Designing a minibinder against a MinD-like ATPase from Acidimicrobiales

The surface this binder covers is a patch of helices and loops, where valine, leucine and alanines lie among small polar side chains, with glutamates and an arginine nearby. It belongs to an Acidimicrobiales MinD-like ATPase involved in chromosome partitioning or flagellar assembly.

Target sequence: MRAVALCSARGAPGVTTTALLVASHLDAVMVEADLSGGVVAIRYGLGREPGLVTLAAANPHEPGGWLDHAQNAGGIPVLVGPDAAETAESLWRTAGERIVGVLGRSDGTVVIDVGRIWRRPRILDVAEVVLVLARPNAEELVAASHAVATLNATNLGHRGVQVGVVLVGDGTYRPTEIGDSLGAPVLAHLPDDPTTAAHLRDGGTTSRSLARSRLSRAVAGLVDILDKPAAPVSEAVTIR

The starting binder, 77 residues long: MTLEEKEELQKELVREAAKYPVSENFKQDLVNMKYAVPYLGDRALLRQFRKIVNRYEIPKEAREKLLKIIDEAERRI

In silico complex, binder last:
Amino acid sequence: MRAVALCSARGAPGVTTTALLVASHLDAVMVEADLSGGVVAIRYGLGREPGLVTLAAANPHEPGGWLDHAQNAGGIPVLVGPDAAETAESLWRTAGERIVGVLGRSDGTVVIDVGRIWRRPRILDVAEVVLVLARPNAEELVAASHAVATLNATNLGHRGVQVGVVLVGDGTYRPTEIGDSLGAPVLAHLPDDPTTAAHLRDGGTTSRSLARSRLSRAVAGLVDILDKPAAPVSEAVTIR
Amino acid sequence: MTLEEKEELQKELVREAAKYPVSENFKQDLVNMKYAVPYLGDRALLRQFRKIVNRYEIPKEAREKLLKIIDEAERRI
Repeated sequence: MRAVALCSARGAPGVTTTALLVASHLDAVMVEADLSGGVVAIRYGLGREPGLVTLAAANPHEPGGWLDHAQNAGGIPVLVGPDAAETAESLWRTAGERIVGVLGRSDGTVVIDVGRIWRRPRILDVAEVVLVLARPNAEELVAASHAVATLNATNLGHRGVQVGVVLVGDGTYRPTEIGDSLGAPVLAHLPDDPTTAAHLRDGGTTSRSLARSRLSRAVAGLVDILDKPAAPVSEAVTIR
Repeated sequence: MTLEEKEELQKELVREAAKYPVSENFKQDLVNMKYAVPYLGDRALLRQFRKIVNRYEIPKEAREKLLKIIDEAERRI
């Protein structure tokens, strides 16, 4: 299982929009793991099942069976999560270890929409890359640095999991001024693209004309960075 | 249906399936529904059980009995 997780520490930097575009460029299944409740089923007029609830009941020894739980969201397969925070929190508390186990034994590529992170969710146990999205403003960068520190203090560093920062839109600080000061490299700087964001928020398809948008092209560049074998590899420090 | 009624339905299906020569995968799919039961509405739950029962090659008498249990639960909704 290849897994790229996206989260934010503060603000609303477009985690779901970015996750859909990354999933489109990776030909991946998006996992709706936002504990505040998923929005994809509502945006795209989808049922609440199949999704994470039915995946939790899936047979972990049936190869490829996990894909039967995805629904089509504008051309992107999505494992929809509960749409209410109370239900999402309950599902992850009671069945989270099982969902992680099923995904971990499966073959494929997933993009995990974590939404806002304030502690390490269990779904990150399958991640090979965790991307922290932040606008380049003081409040979001400080919150992102705390999120990066929390992620680095967990099992992720011991498994060689890459943590990176993705800057979104304009703000007080330039990428060069930030450098590695957040405790993880800045991998990309995505533009604000309110037209593309609104299109995807309104249940729009990933089309050829969408692929030409500034945001989609920037996401393609991010995906190219993630696809490079052993580069850009930070110096490996293995503490086991 | 109450949560307790949904849980009892899942357990009843597991117990009934165990009386027949069915695959371990089929039995495991019924057992694993315990993880989904708290989060599915009545009709979605019954749909998932029917999907499992109809997905596997099982004896006709087993399928008939299991579908009857599901049908009886549906009449109580």

At the start, the binder's second helix lays Asn32, Tyr35 and Ala36 across target Val53, Ala56, Ala57 and Arg98. The following loop supplies Tyr39 and Leu40, and the third helix reaches target Glu49 and Thr54. However believable they look, all structures and outcomes here are computed, not measured. Each variant carries two binder mutations and is compared with the reference, meaning the best design so far.

1. Tyrosine 39 to phenylalanine with arginine 47 to histidine is predicted to be advantageous. Phe39 gives up the hydrogen bonds to target Ser90 and Thr94 but still sits against Val53, Thr87, Ser90 and Leu91. His47, in the third helix, loses the salt bridge to target Glu49, which binder Leu40 now contacts. This partly hydrophobic site may prefer a ring without a hydroxyl, though the contacts do not clearly explain the gain. Both mutations carry forward.

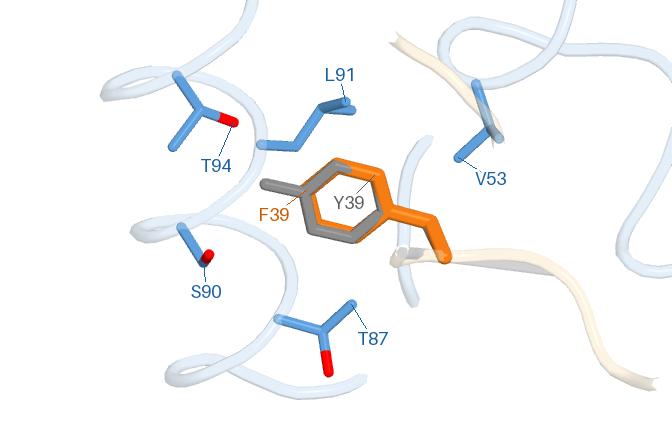
Tyrosine 39 to phenylalanine, with the old side chain gray, the new one orange, and target Val53, Thr87, Ser90, Leu91 and Thr94 blue. Only one of the repeated predictions is pictured each time, with dashes for its possible hydrogen bonds; the text counts only contacts that most of the models share.

2. With methionine 33 to isoleucine and leucine 40 to proline, the modelled interaction gets much weaker. No reliable binding arrangement emerges. In the reference, Met33 only grazes target Ala57, while Leu40 rests on target Glu49 and Val53. Proline could remove that packing and distort the loop, and isoleucine might disturb the second helix.

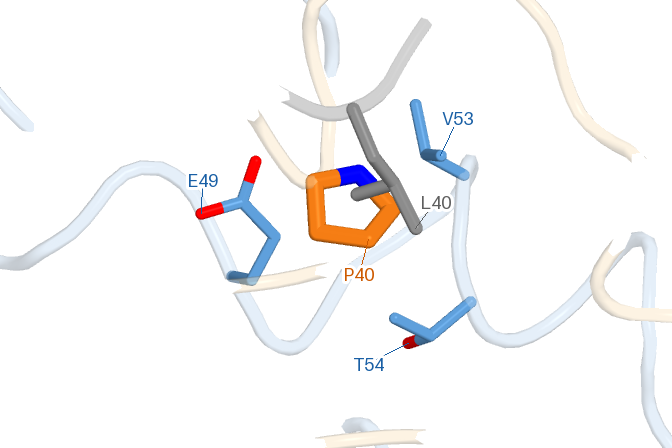
Leucine 40 to proline, overlaid on the reference pose beside target Glu49, Val53 and Thr54.

3. Asparagine 32 to phenylalanine plus leucine 40 to glutamate is predicted to be severely damaging. The binder cannot be placed with confidence, so only the old contacts offer clues. A ring may crowd target Ala57 and Arg98, where Asn32 fits, and Glu40 would put negative charge beside target Glu49.

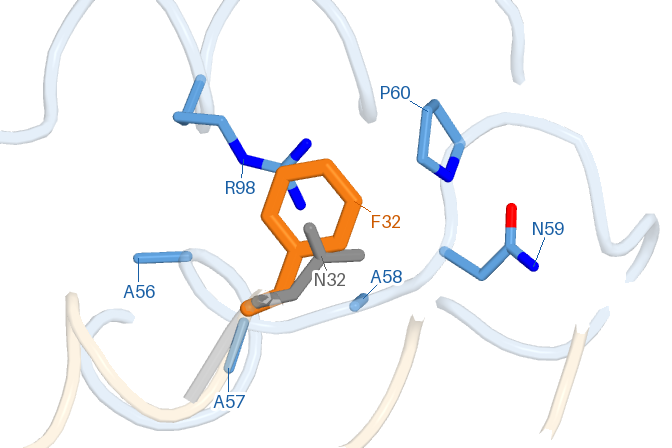
Asparagine 32 to phenylalanine, drawn on the reference pose near target Ala57, Ala58 and Arg98.

4. Changing tyrosine 35 to isoleucine and phenylalanine 39 to glutamine makes the modelled interaction far weaker. Two aromatic contacts go at once: Tyr35 against target Ala56, Ala95 and Arg98, and Phe39 at the target's Val53 and Leu91 patch. The replacements probably cover these surfaces poorly, but there is no dependable complex to inspect.

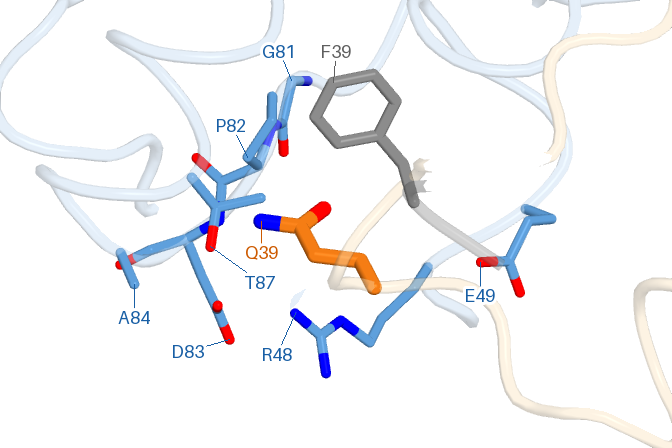
Phenylalanine 39 to glutamine, superimposed on the reference pose with target Glu49, Pro82, Asp83 and Thr87.

5. For alanine 36 to leucine with tyrosine 56 to aspartate, the predicted effect is very damaging. The binding mode becomes uncertain. Ala36 lies directly against target Val53, where leucine may not fit. Loop residue Tyr56 brushes target Glu62, so an aspartate there could add repulsion.

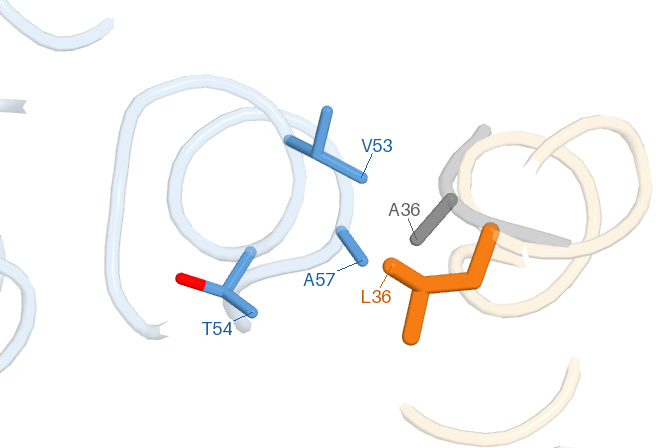
Alanine 36 to leucine, with target Val53, Thr54 and Ala57.

6. Phenylalanine 39 to leucine and leucine 40 to asparagine give a much weaker modelled interaction, with no convincing placement. Both original loop residues touch target Val53. Shrinking one and making the other polar plausibly strips away much of that hydrophobic cover.

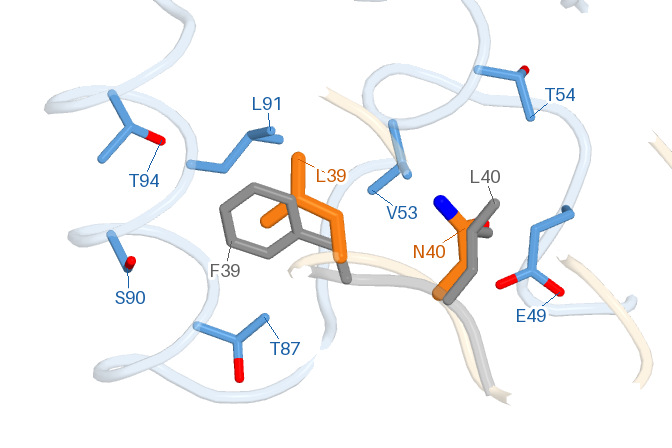
Phenylalanine 39 to leucine and leucine 40 to asparagine, overlaid on the reference pose near target Glu49, Val53 and Leu91.

7. Asparagine 25 to proline together with glutamine 28 to tyrosine is predicted to be highly damaging. No trustworthy complex results, and the old contacts hardly explain why: Asn25 only skims target Asn59, and Gln28 has no consistent partner. Proline, lacking a backbone amide hydrogen, may unsettle the second helix.

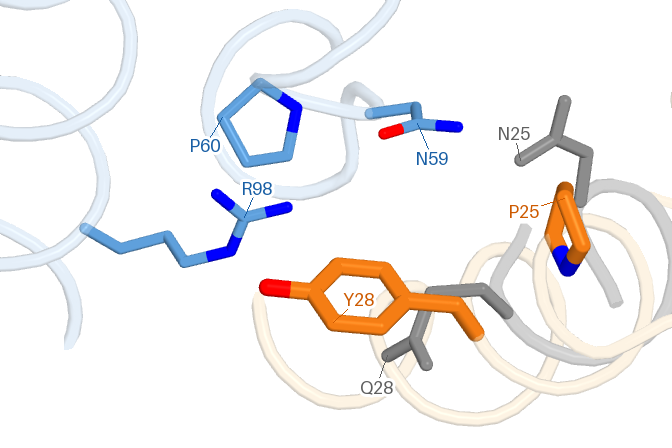
Asparagine 25 to proline and glutamine 28 to tyrosine, with target Asn59, Pro60 and Arg98.

8. After phenylalanine 39 to glutamate and alanine 44 to isoleucine, the modelled interaction is far weaker. The binder's position is unresolved, but burying a charge against target Val53 and Leu91 would likely be costly. In the third helix, isoleucine also adds bulk where Ala44 just reaches target Glu49.

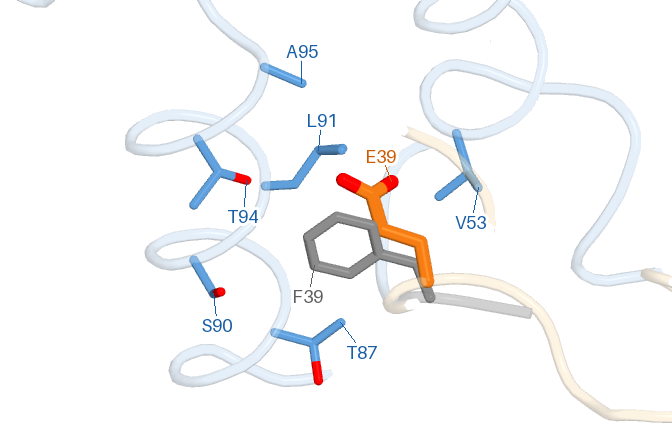
Phenylalanine 39 to glutamate, placed on the reference pose among target Val53, Thr87, Ser90 and Leu91.

9. Pairing asparagine 32 to serine with leucine 40 to glutamate is predicted to be very damaging, and leaves no credible docked structure. Glu40 now fares badly alongside both a large and a small residue 32. That points toward repulsion from target Glu49, although serine may also lose packing against target Ala57 and Arg98.

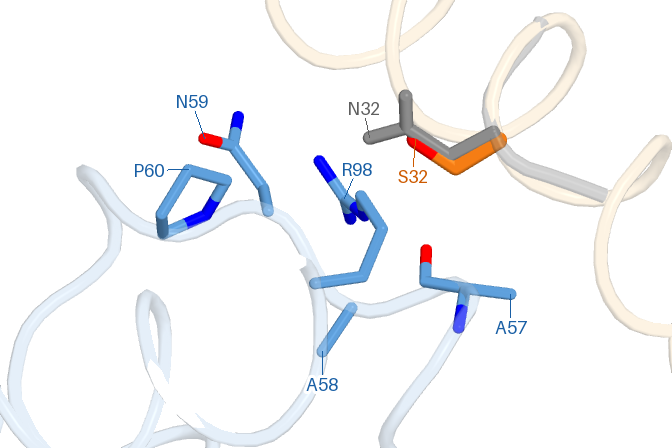
Asparagine 32 to serine, shown on the reference pose with target Ala57, Ala58 and Arg98.

10. Asparagine 32 to leucine with phenylalanine 39 to valine leaves the modelled interaction much weaker. The new contacts cannot be read reliably. Valine is hydrophobic but probably too short to span target Val53 to Leu91, while Leu32 removes a polar group beside target Arg98.

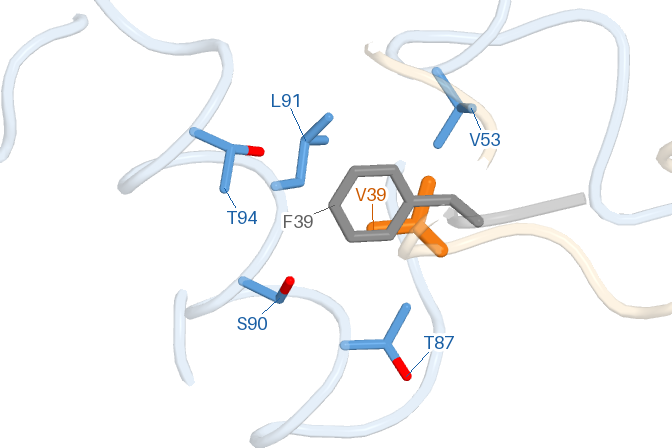
Phenylalanine 39 to valine, with target Val53, Thr87, Ser90 and Leu91.

11. Glutamine 28 to alanine plus methionine 33 to leucine is predicted to be damaging. Both sit in the second helix. Residue 28 makes no lasting target contact either way, and Leu33 actually packs more fully against target Ala57 than methionine does. The contacts do not account for this loss.

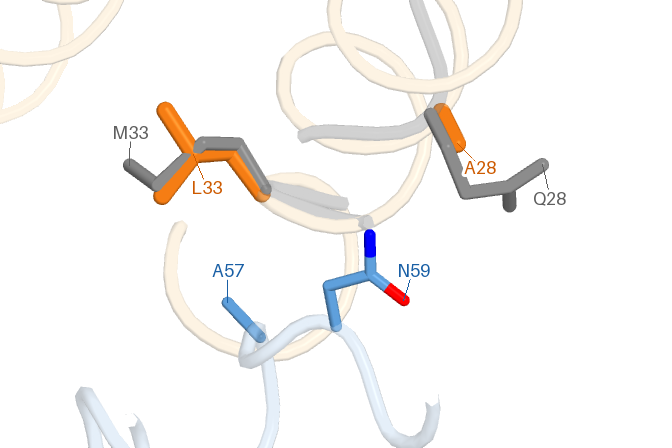
Methionine 33 to leucine and glutamine 28 to alanine, with target Ala57 and Asn59.

12. With asparagine 32 to phenylalanine and phenylalanine 39 to methionine, the modelled interaction weakens sharply, and no well-defined complex appears. As in variant 3, Phe32 may crowd target Ala57 and Arg98. Flexible methionine may also be a poor substitute for a flat ring against target Val53 and Leu91.

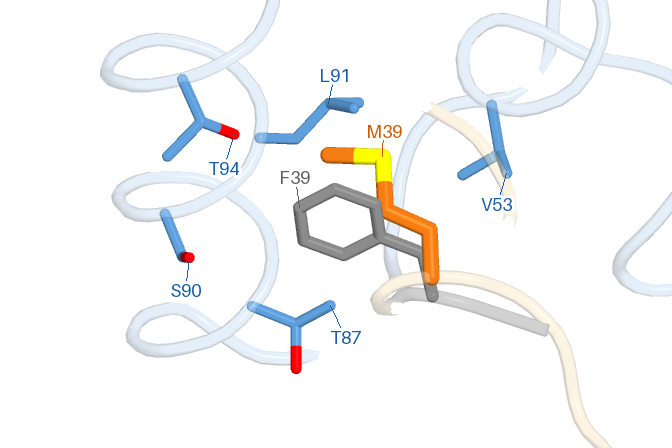
Phenylalanine 39 to methionine, overlaid on the reference pose by target Val53, Ser90 and Leu91.

13. The combination of asparagine 32 to aspartate and glutamine 48 to methionine is predicted to be damaging. Asp32 keeps its packing and adds a salt bridge to target Arg98, while Met48, in the third helix, still lies against target Thr54. The cause is not evident from these contacts. Perhaps the salt bridge fails to repay the cost of desolvating aspartate, or the threonine prefers a polar neighbour.

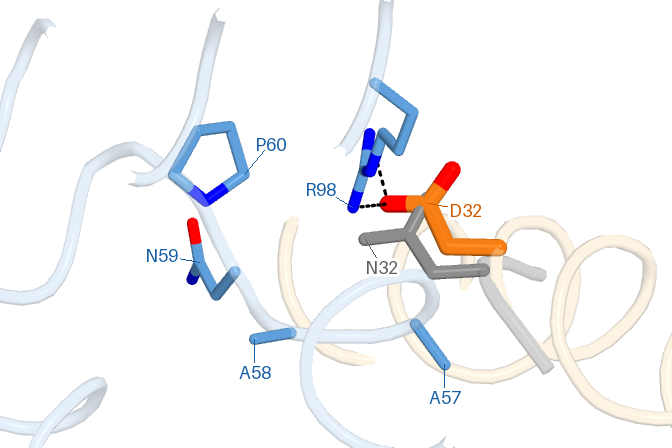
Asparagine 32 to aspartate, with target Ala57, Asn59 and Arg98.

14. With aspartate 29 to serine and alanine 44 to glycine, the modelled interaction gets much stronger. Asp29, in the second helix, holds a negative charge near target Glu62, whereas neutral Ser29 lightly touches target Ala57, Asn59 and Glu62. Gly44, like alanine, only grazes target Glu49. Elsewhere, binder Asn25 gains a backbone hydrogen bond to target Asn59, Asn32 bonds to the backbone of target Ala58, and Arg55 meets target Pro63, though Tyr35 loses target Ala95. Relief of repulsion probably lets the binder settle against this target loop, but glycine may contribute too. This variant becomes the reference.

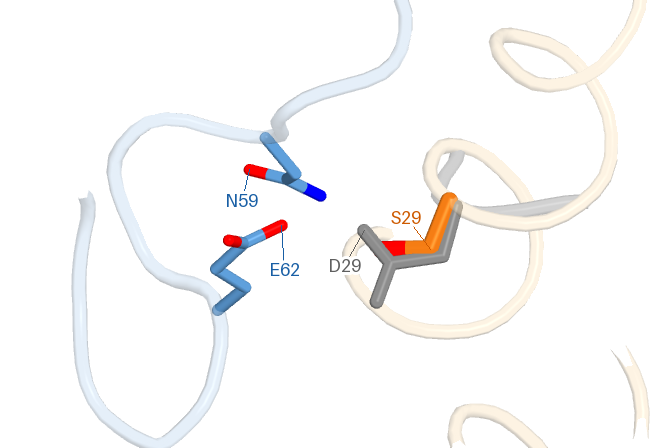
Aspartate 29 to serine, with target Asn59 and Glu62.

15. Phenylalanine 39 to tyrosine with tyrosine 56 to methionine is predicted to be strongly damaging. Tyr39 keeps the ring packing and hydrogen-bonds to target Ser90, Thr94 and the Leu91 backbone, and binder Tyr35 regains target Ala95. However, Met56 loses tyrosine's packing against target Glu62 and Pro63, and binder Arg55 also leaves Pro63. Losing that edge of the interface may outweigh the added bonds, or the hydroxyl may itself be unfavorable.

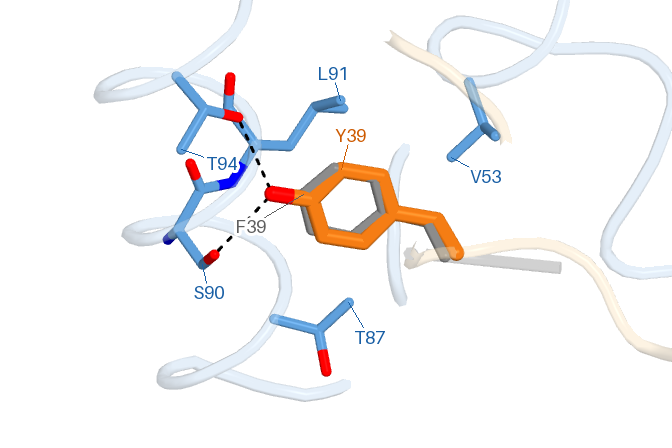
Phenylalanine 39 to tyrosine, with target Val53, Ser90, Leu91 and Thr94.

The best design overall is variant 14, predicted to bind much more strongly than the start. It carries Ser29, Phe39, Gly44 and His47.

Final sequence: MTLEEKEELQKELVREAAKYPVSENFKQSLVNMKYAVPFLGDRGLLHQFRKIVNRYEIPKEAREKLLKIIDEAERRI

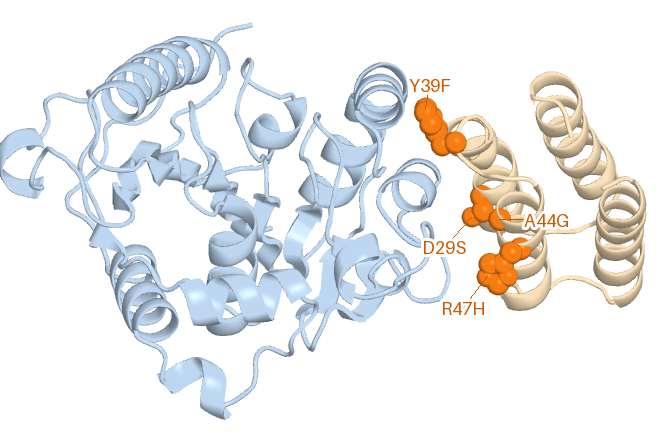
The whole final complex, with the target pale blue, the binder pale orange, and side chains that differ from the start as orange spheres.

So what does this target want? Because the mutations come in pairs, preferences at single positions are inferences. The predictions favor hydrophobic cover around target Val53 and Leu91, supplied by a phenyl ring at binder position 39, leucine at 40 and a small alanine at 36. Beside these, they favor Tyr35 against target Ala56 and Arg98, and neutral amides at binder positions 25, 32 and 48, facing target Asn59, Ala58 and Thr54 respectively. Near target Glu62 and Pro63, they favor a small uncharged residue at 29 and tyrosine at 56, with binder Arg55 forming a salt bridge to target Asp68.

The predictions argue against acidic side chains near target Glu49 or Glu62, non-aromatic residues at 39, extra bulk at 32 or 36, and proline at 25 or 40. Added hydrogen bonds or salt bridges do not by themselves guarantee a stronger modelled interaction.